The target was a DUF306 domain-containing protein from Halomonas.

Target sequence: MSNDSADLLYGRWAAEPAWCESDGEGTPITLSKGRFEGRENVCEMETSPVGESEWTAELQCSGEGMASSERLRMHVEDDAMTLTYLDRDGAVVSLTRCP

Starting nanobody, numbered sequentially along the chain: EVQLVESGGGLVQAGGSLGLSCSASGLTFINYFMGWYRQAPGKQREFVARINGGGSAEYADTVKGRFTISRDNAKNTVYLQMNSLKPEDTAVYYCSSEVPLIGTYWGQGTLVTVSS

Backbone model:
């Protein structure tokens, strides 16, 4: 029940619309239940709803033999996602949903 | 196509100052952490400074107090002011643009040589 709105979160997201078909450094990320997958890392993702179309997420990532973690706030509005990097002074970036 | 073009490198005497700039195109500039890295001959590329879209900056310990990163979001340009330069600062300086966890773009680099 509590993840019906999480369908809004899942999908392919890119930092620039033109990159939705990219296979380079701007390759879209894929969000799915429990996973945040990028070109250079794979993260286990635990999400907690904090409002309508808004979640906090804890990511446990691995790449190149190193483990790391990241805390995000994610807000989805239409085809845009706003990421807030809670461990990076609250920095905000925007992504666009890929078709 | 994304391009990061550095300029301002050159030869400078120890104790001197030099300003680098990097013009970005083909990206939504404010959406990126902009940064500077450097690579001296025979060494791995190392972090120098980074600034997010809101203007919050961080620095490597070896440059704190001497280097200042800034950005002009209207001009899609990031700057690195380098003061009190030392021979150890000699390196190729690379501009970077990054969305953490997603991707990083790199410039071609600009050479800074600090003579004693």
């Amino acid at each position: 029940m509590s993840n019906d709105s999480a369908d809004l979160l899942y999908g392919r997201w890119a930092a620039e619309p033109a990159w939705c078909e990219s296979d380079g450094e701007g390759t879209p990320i894929t969000l799915s239940k429990g996973r945040f997958e990028g070109r250079e890392n794979v993260c286990e993702m635990e999400t907690s709803p904090v409002g309508e179309s808004e979640w906090t997420a804890e990511l446990q990532c691995s790449g190149e033999g190193m483990a790391s973690s990241e805390r995000l706030r994610m807000h989805v509005e239409d085809d845009a996602m706003t990421l807030t990097y809670l461990d990076r002074d609250g920095a905000v970036v925007s992504l666009t949903r890929c078709p | 196509e994304v391009q990061l073009v550095e300029s301002g490198g050159g030869l400078v005497q120890a104790g001197g100052s030099l300003g680098l700039s990097c013009s970005a195109s083909g990206l939504t500039f404010i959406n990126y952490f902009m940064g500077w890295y450097r690579q001296a001959p025979g060494k791995q590329r190392e972090f120098v400074a980074r600034i997010n879209g809101g203007g919050s900056a961080e620095y490597a310990d070896t440059v704190k107090g001497r280097f200042t990163i800034s950005r002009d979001n209207a001009k899609n340009t990031v700057y690195l002011q380098m003061n009190s330069l030392k021979p150890e600062d000699t390196a190729v300086y690379y501009c970077s643009s990054e969305v953490p966890l997603i991707g990083t773009y790199w410039g071609q680099g600009t050479l800074v040589t600090v003579s004693s």

All structures and outcomes here were computed rather than measured, with each effect obtained by comparing predicted interfaces.

## Mutant 1: position 32

Tyrosine 32 in the binder's CDR1 was changed to phenylalanine, and the binder was predicted to bind less readily than the baseline, the best design so far. Tyr32 had hydrogen-bonded to target Glu16 and packed against Trp19. Phe32, which lacks the hydroxyl, lay against Tyr85, Ala91 and Val93 in a shifted pose, and binder Thr28 and Asn31 lost hydrogen bonds too. The hydroxyl probably helped hold CDR1 in register.

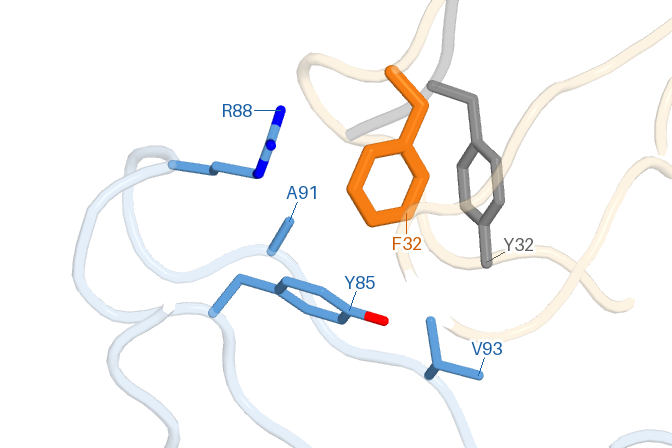
Tyrosine 32 to phenylalanine near target Tyr85, Arg88, Ala91 and Val93, with the old binder laid onto the new pose, the old side chain gray, the new one orange and target residues blue. Each close-up shows one of several predicted models, with close polar atoms joined by dashes; the discussion ignores those that don't recur across predictions.

## Mutant 2: position 102

With isoleucine 102 in CDR3 changed to histidine, predicted binding was weaker than for the baseline. Ile102 had nestled against target Ile29 and Leu95. His102 kept Ile29 and made a backbone-to-backbone hydrogen bond with Arg39, but let go of Leu95. A polar ring seemed a poor match for this hydrophobic patch.

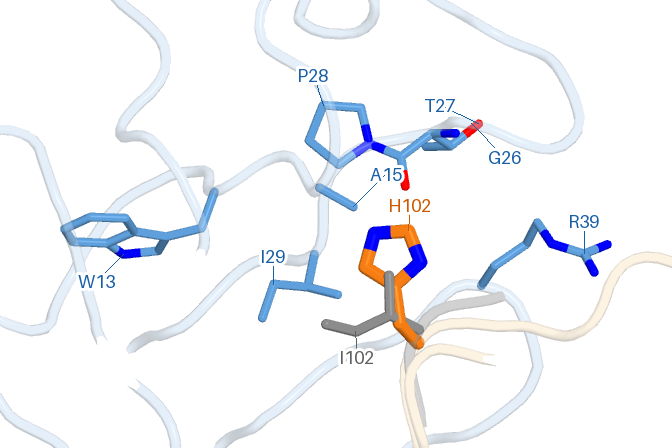
Isoleucine 102 to histidine, with target Trp13, Ile29 and Arg39 among the surrounding residues.

## Mutant 3: position 104

Changing threonine 104 to arginine in CDR3 left modelled binding about as it was. Thr104 had only grazed target Glu25, and Arg104 found no lasting partner, so the added charge yielded no salt bridge. The baseline kept threonine.

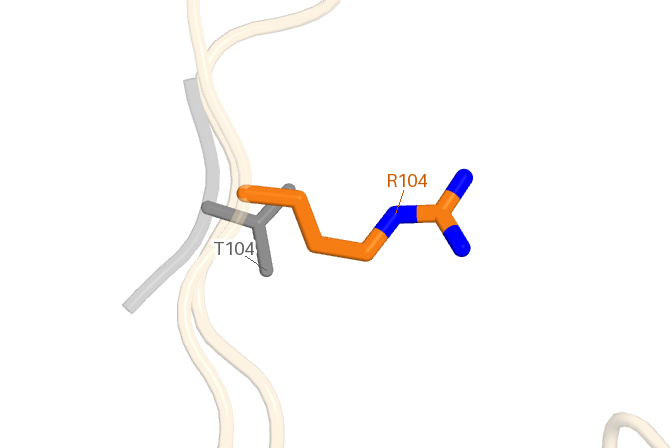
Threonine 104 to arginine, with no target residue near enough to draw.

## Mutant 4: position 50

After arginine 50 in CDR2 was changed to tyrosine, predicted affinity was about the same. Arg50 had sat near target Arg88, pairing like charges. Tyr50 removed that pairing without making a steady contact, and the backbone of binder Leu101 gained a hydrogen bond to target Asn41. Any repulsion had apparently cost little, and Arg50 stayed.

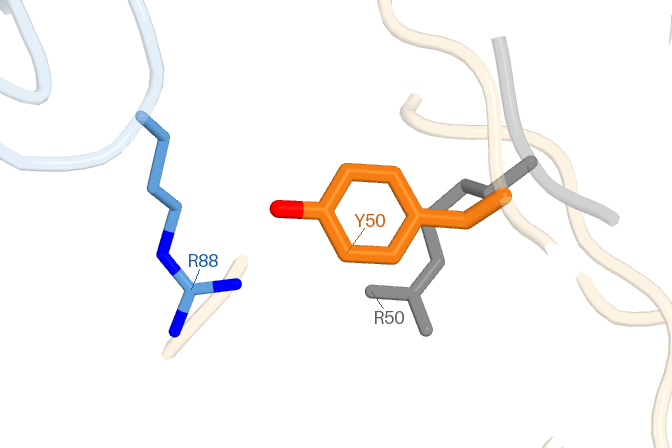
Arginine 50 to tyrosine beside target Arg88.

## Mutant 5: position 26

For glycine 26 to methionine in CDR1, the computed verdict was strongly detrimental. Gly26 had just brushed target Trp19, and Met26 made no stable contact. The pose moved, breaking the hydrogen bonds from binder Thr28 to target Glu16 and from binder Asn31 to target Ser94. Glycine allows backbone angles that other residues resist, and the loop may have needed them.

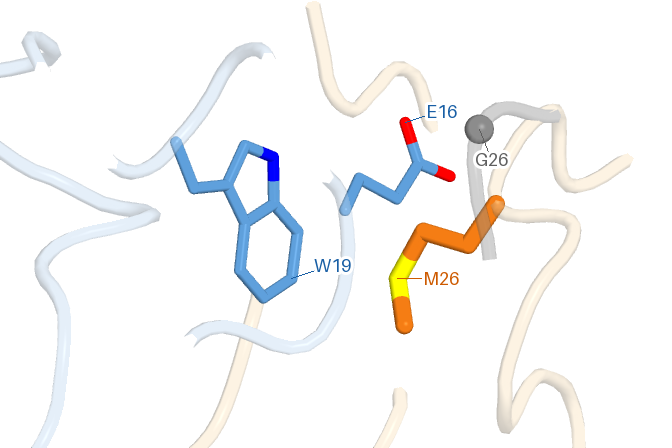
Glycine 26 to methionine near target Glu16 and Trp19, with the old binder laid onto the new pose.

## Mutant 6: position 32

The tyrosine 32 to valine mutant was set against the baseline, and its predicted binding was inferior. Val32 gave up target Glu16 and Trp19 and rested against Arg88 in a displaced pose. Binder Tyr105 picked up target Ala15, but binder Val2 left Trp19 and Thr28 left Glu16. As with phenylalanine, a side chain unable to hydrogen-bond appeared not to anchor the loop.

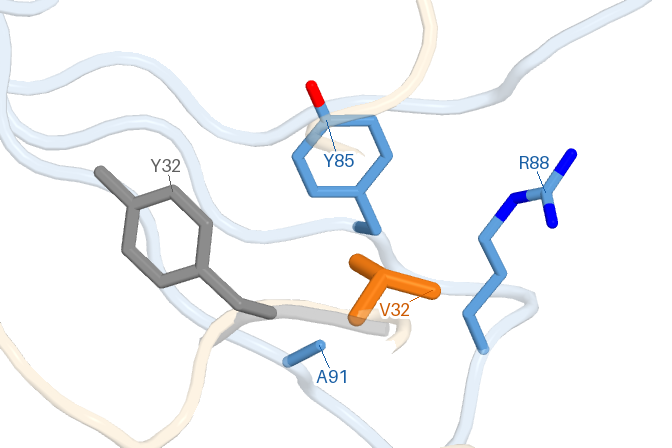
Tyrosine 32 to valine near target Tyr85, Arg88 and Ala91, with the old binder laid onto the new pose.

## Mutant 7: position 52

Asparagine 52 in CDR2 was changed to threonine, and the binder was now predicted to bind more readily. Both residues packed against target Ala91, which threonine's compact shape and methyl group may have suited better. Binder Leu101 also gained its backbone hydrogen bond to target Asn41, but that had appeared in mutant 4 without benefit, so the contacts did not fully explain the gain. Thr52 entered the baseline.

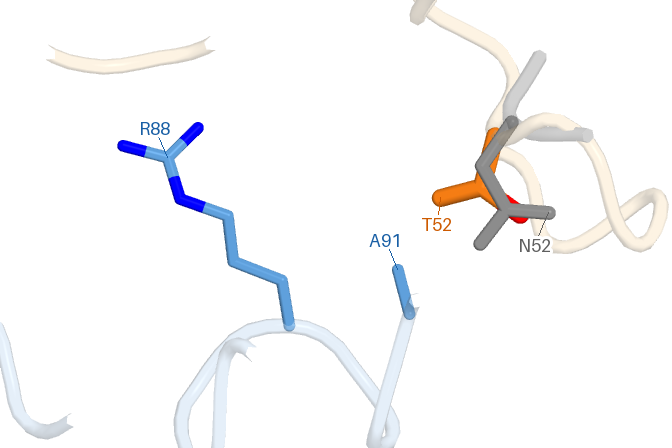
Asparagine 52 to threonine beside target Arg88 and Ala91.

## Mutant 8: position 31

With asparagine 31 in CDR1 changed to arginine, modelled binding was much weaker. Asn31 had packed against target Val93 and Ser94 and hydrogen-bonded to the Ser94 backbone. Arg31 still touched Val93 and bonded to Ser94, but the backbone bond and Ser94 packing were gone, as was the bond from binder Leu101 to target Asn41. A short amide probably fitted this strand better than a long, charged side chain.

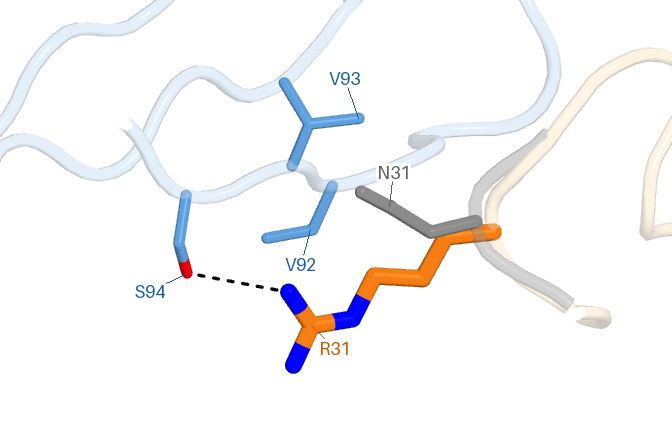
Asparagine 31 to arginine near target Val92, Val93 and Ser94, with the old binder laid onto the new pose.

## Mutant 9: positions 33 and 56

Changing phenylalanine 33 to tyrosine in CDR1 together with serine 56 to glycine in CDR2 greatly weakened predicted binding. Phe33 had packed against target Arg88 and Ala91, whereas Tyr33 only hydrogen-bonded to Arg88. Gly56 lost the serine's hydrogen bond and packing with target Asp89. The pose shifted, and binder Asn31 came away from target Val93 and Ser94. Either change, or both, could have been responsible.

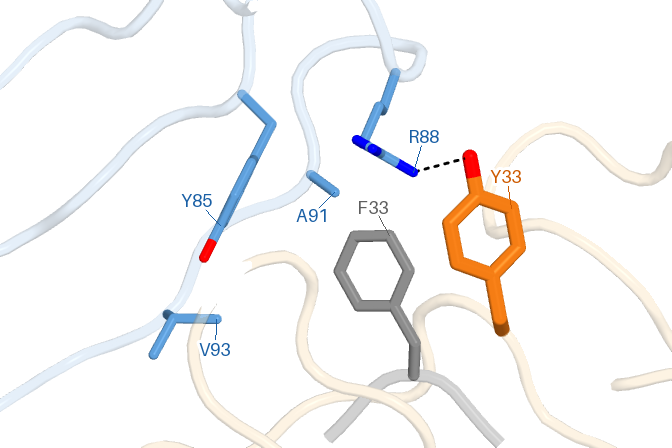
Phenylalanine 33 to tyrosine among target Tyr85, Arg88, Ala91 and Val93.

## Mutant 10: position 27

After leucine 27 in CDR1 was changed to arginine, computed affinity was far lower. Leu27 had scarcely reached target Glu16, and Arg27 held no steady contact. Binder Ile102 and Tyr105 gained contacts with target Trp19, but binder Val2, Thr28 and Asn31 each lost part or all of their hold on the target. A hydrophobic residue here may have supported the shape of CDR1.

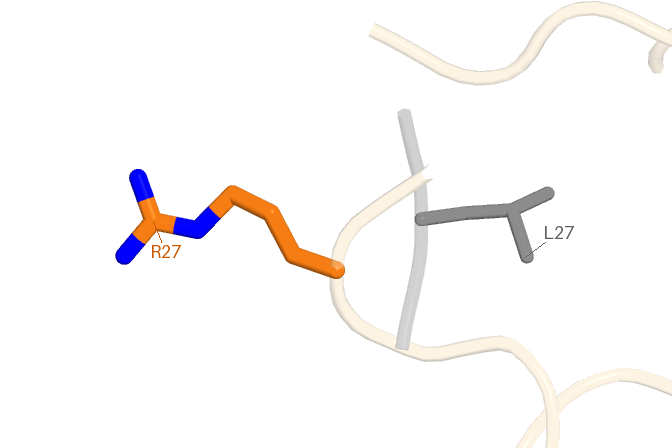
Leucine 27 to arginine, with the old binder laid onto the new pose and no target residue near enough to draw.

## Mutant 11: positions 30 and 53

For isoleucine 30 to glycine in CDR1 combined with glycine 53 to serine in CDR2, the predicted verdict was beneficial. Position 30 had no steady target contact before or after. Gly53 had none either, but Ser53 hydrogen-bonded to the backbone of target Val92. A small hydroxyl suits an exposed strand backbone, though the benefit could not be assigned to either change alone. Both were carried forward.

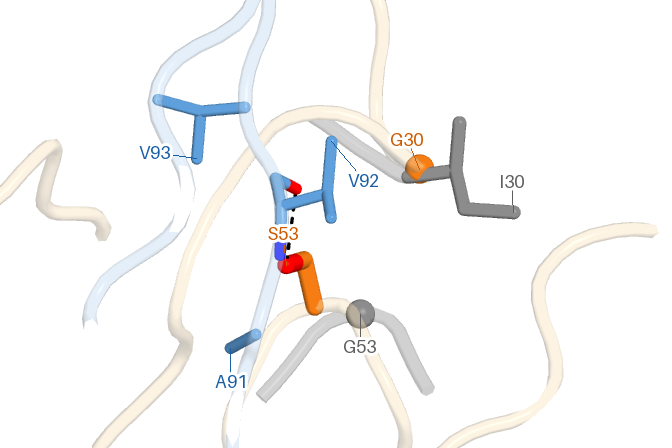
Glycine 53 to serine and isoleucine 30 to glycine, shown with target Ala91, Val92 and Val93.

## Mutant 12: position 103

The glycine 103 to leucine mutant in CDR3 was compared with the baseline, and its modelled binding was superior. Gly103 had merely skimmed target Glu25, whereas Leu103 packed against Trp19. Its neighbors gained packing too, binder Leu101 with target Cys61 and binder Ile102 with target Phe36. Covering the tryptophan ring with a nonpolar side chain probably seated the loop more snugly. Leu103 joined the baseline.

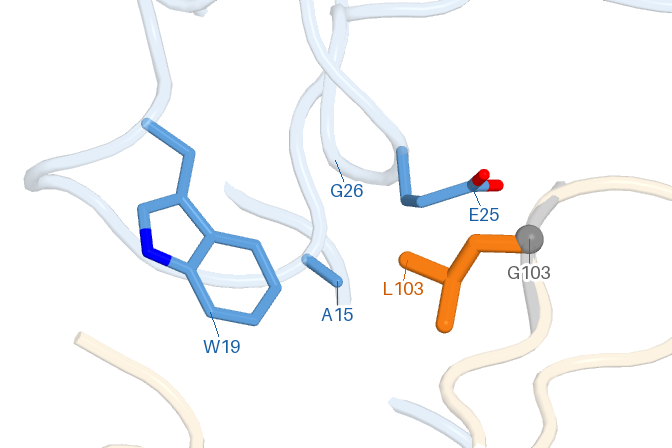
Glycine 103 to leucine among target Ala15, Trp19, Glu25 and Gly26.

## Mutant 13: position 105

Tyrosine 105 in CDR3 was changed to tryptophan, and the binder was predicted to bind about as before. Trp105 preserved the packing against target Trp19 and Glu25 but lacked the tyrosine's hydrogen bond to the backbone of target Gly26. Either that bond mattered little or the larger ring made up for it. Tyr105 was retained.

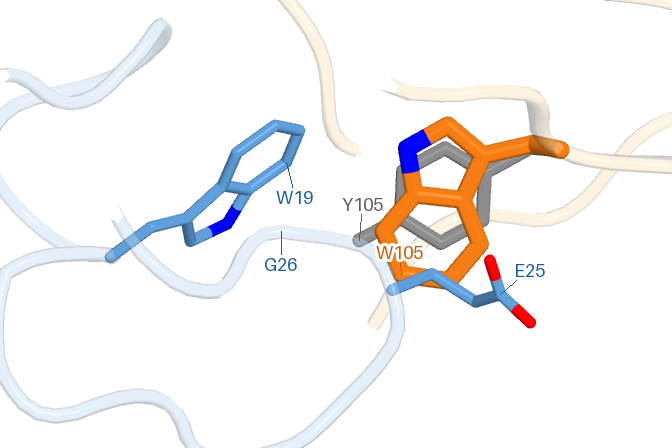
Tyrosine 105 to tryptophan beside target Trp19, Glu25 and Gly26.

## Mutant 14: position 27

With leucine 27 changed to isoleucine, predicted binding was about the same as for the baseline. Leu27 had made only glancing contact with target Glu16 and Trp19, while Ile27 packed against Trp19. Taken with the arginine result, this suggested that hydrophobic character mattered more here than exact shape. Leucine stayed.

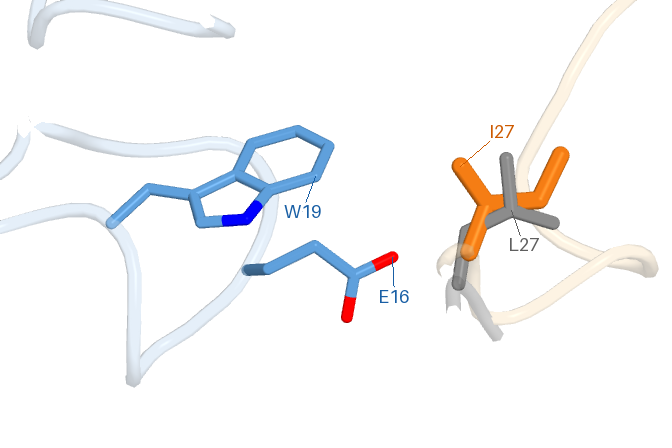
Leucine 27 to isoleucine near target Glu16 and Trp19.

## Mutant 15: position 52

Changing threonine 52 to isoleucine weakened predicted binding. Ile52 still packed against target Ala91, but binder Ser53 lost its hydrogen bond to target Val92, and binder Tyr32 no longer packed against target Glu16. Since threonine had outdone both asparagine and isoleucine, the position seemed to prefer a small, branched side chain with some polarity.

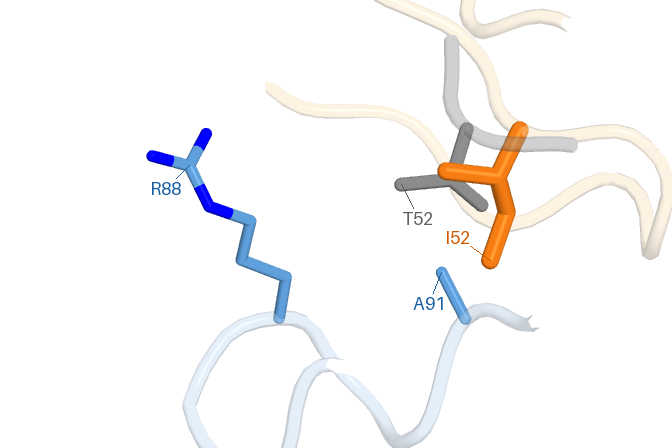
Threonine 52 to isoleucine beside target Arg88 and Ala91.

## Mutant 16: position 31

After asparagine 31 was changed to arginine, this time on the updated baseline, computed affinity was again far lower. Arg31 formed a salt bridge with target Glu16 and hydrogen-bonded to the backbones of Ala15 and Ser94, but gave up the packing against Val93 and Ser94. Binder Thr28 lost its backbone bond to Glu16, Tyr32 its packing there, and Ser53 its bond to target Val92. The salt bridge apparently could not repay the disruption around it.

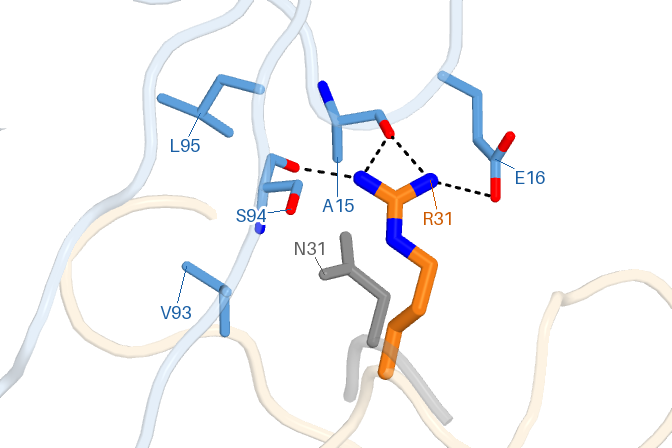
Asparagine 31 to arginine among target Ala15, Glu16, Val93, Ser94 and Leu95.

## Mutant 17: position 102

For isoleucine 102 to methionine, the predicted effect was inconsequential. Met102 kept target Ile29 and Leu95 while trading Phe36 for Ala14 and Ala15. Unlike histidine, this flexible nonpolar side chain seemed to serve the hydrophobic patch about as well as isoleucine, which remained in the baseline.

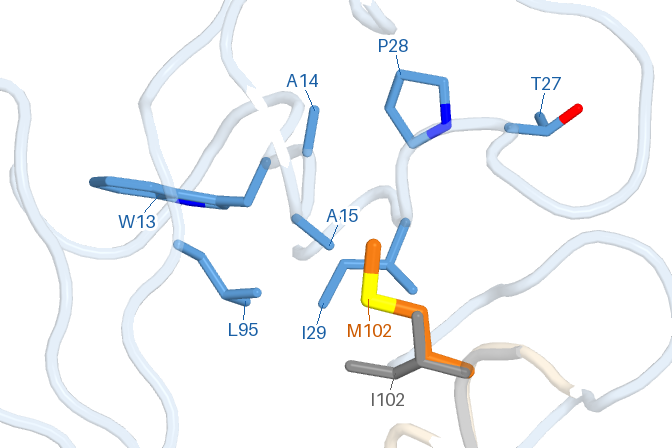
Isoleucine 102 to methionine, with target Ala14, Ala15, Ile29 and Leu95 among the surrounding residues.

## The final design and the target's preferences

The best design was mutant 12, which carried isoleucine 30 to glycine, asparagine 52 to threonine, glycine 53 to serine and glycine 103 to leucine. It was predicted to bind far better than the starting nanobody, with a confidently modelled interface.

Final sequence: EVQLVESGGGLVQAGGSLGLSCSASGLTFGNYFMGWYRQAPGKQREFVARITSGGSAEYADTVKGRFTISRDNAKNTVYLQMNSLKPEDTAVYYCSSEVPLILTYWGQGTLVTVSS

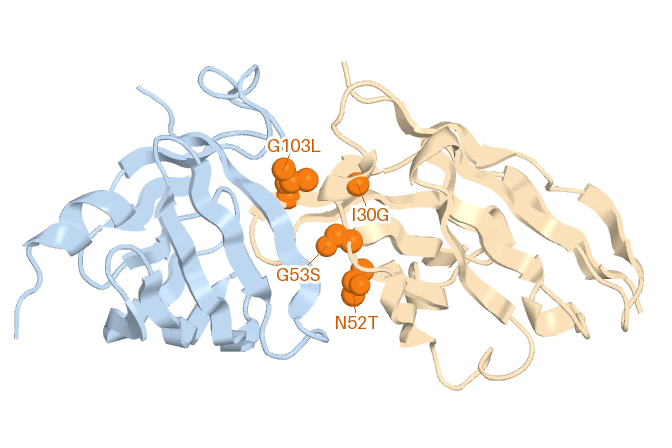
The whole final complex, with the target pale blue, the binder pale orange and side chains that differ from the start as orange spheres.

The predictions favored nonpolar cover from CDR3: Leu101 against target Phe36 and Cys61, isoleucine or methionine at 102 against Ile29 and Leu95, and Leu103 with an aromatic residue at 105 against Trp19. In CDR1 they favored precise hydrogen bonding, with Thr28 and Tyr32 engaging target Glu16 and a short Asn31 meeting the Ser94 backbone, apparently supported by Gly26 and a hydrophobic residue at 27.

CDR2 did best with small hydroxyl-bearing residues: Thr52 against target Ala91, Ser53 at Val92 and Ser56 at Asp89. Binder Phe33 and Pro100 packed nearby against target Tyr85 and Arg88, although positions 33, 53 and 56 were never changed alone and Pro100 was never varied.

The predictions argued against arginine at binder positions 27 and 31, methionine at 26, isoleucine at 52, histidine at 102 and loss of the hydroxyl at 32. Adjusting charge at 50 or 104 brought no predicted gain, and new contacts tended to help only when the existing CDR1 contacts survived.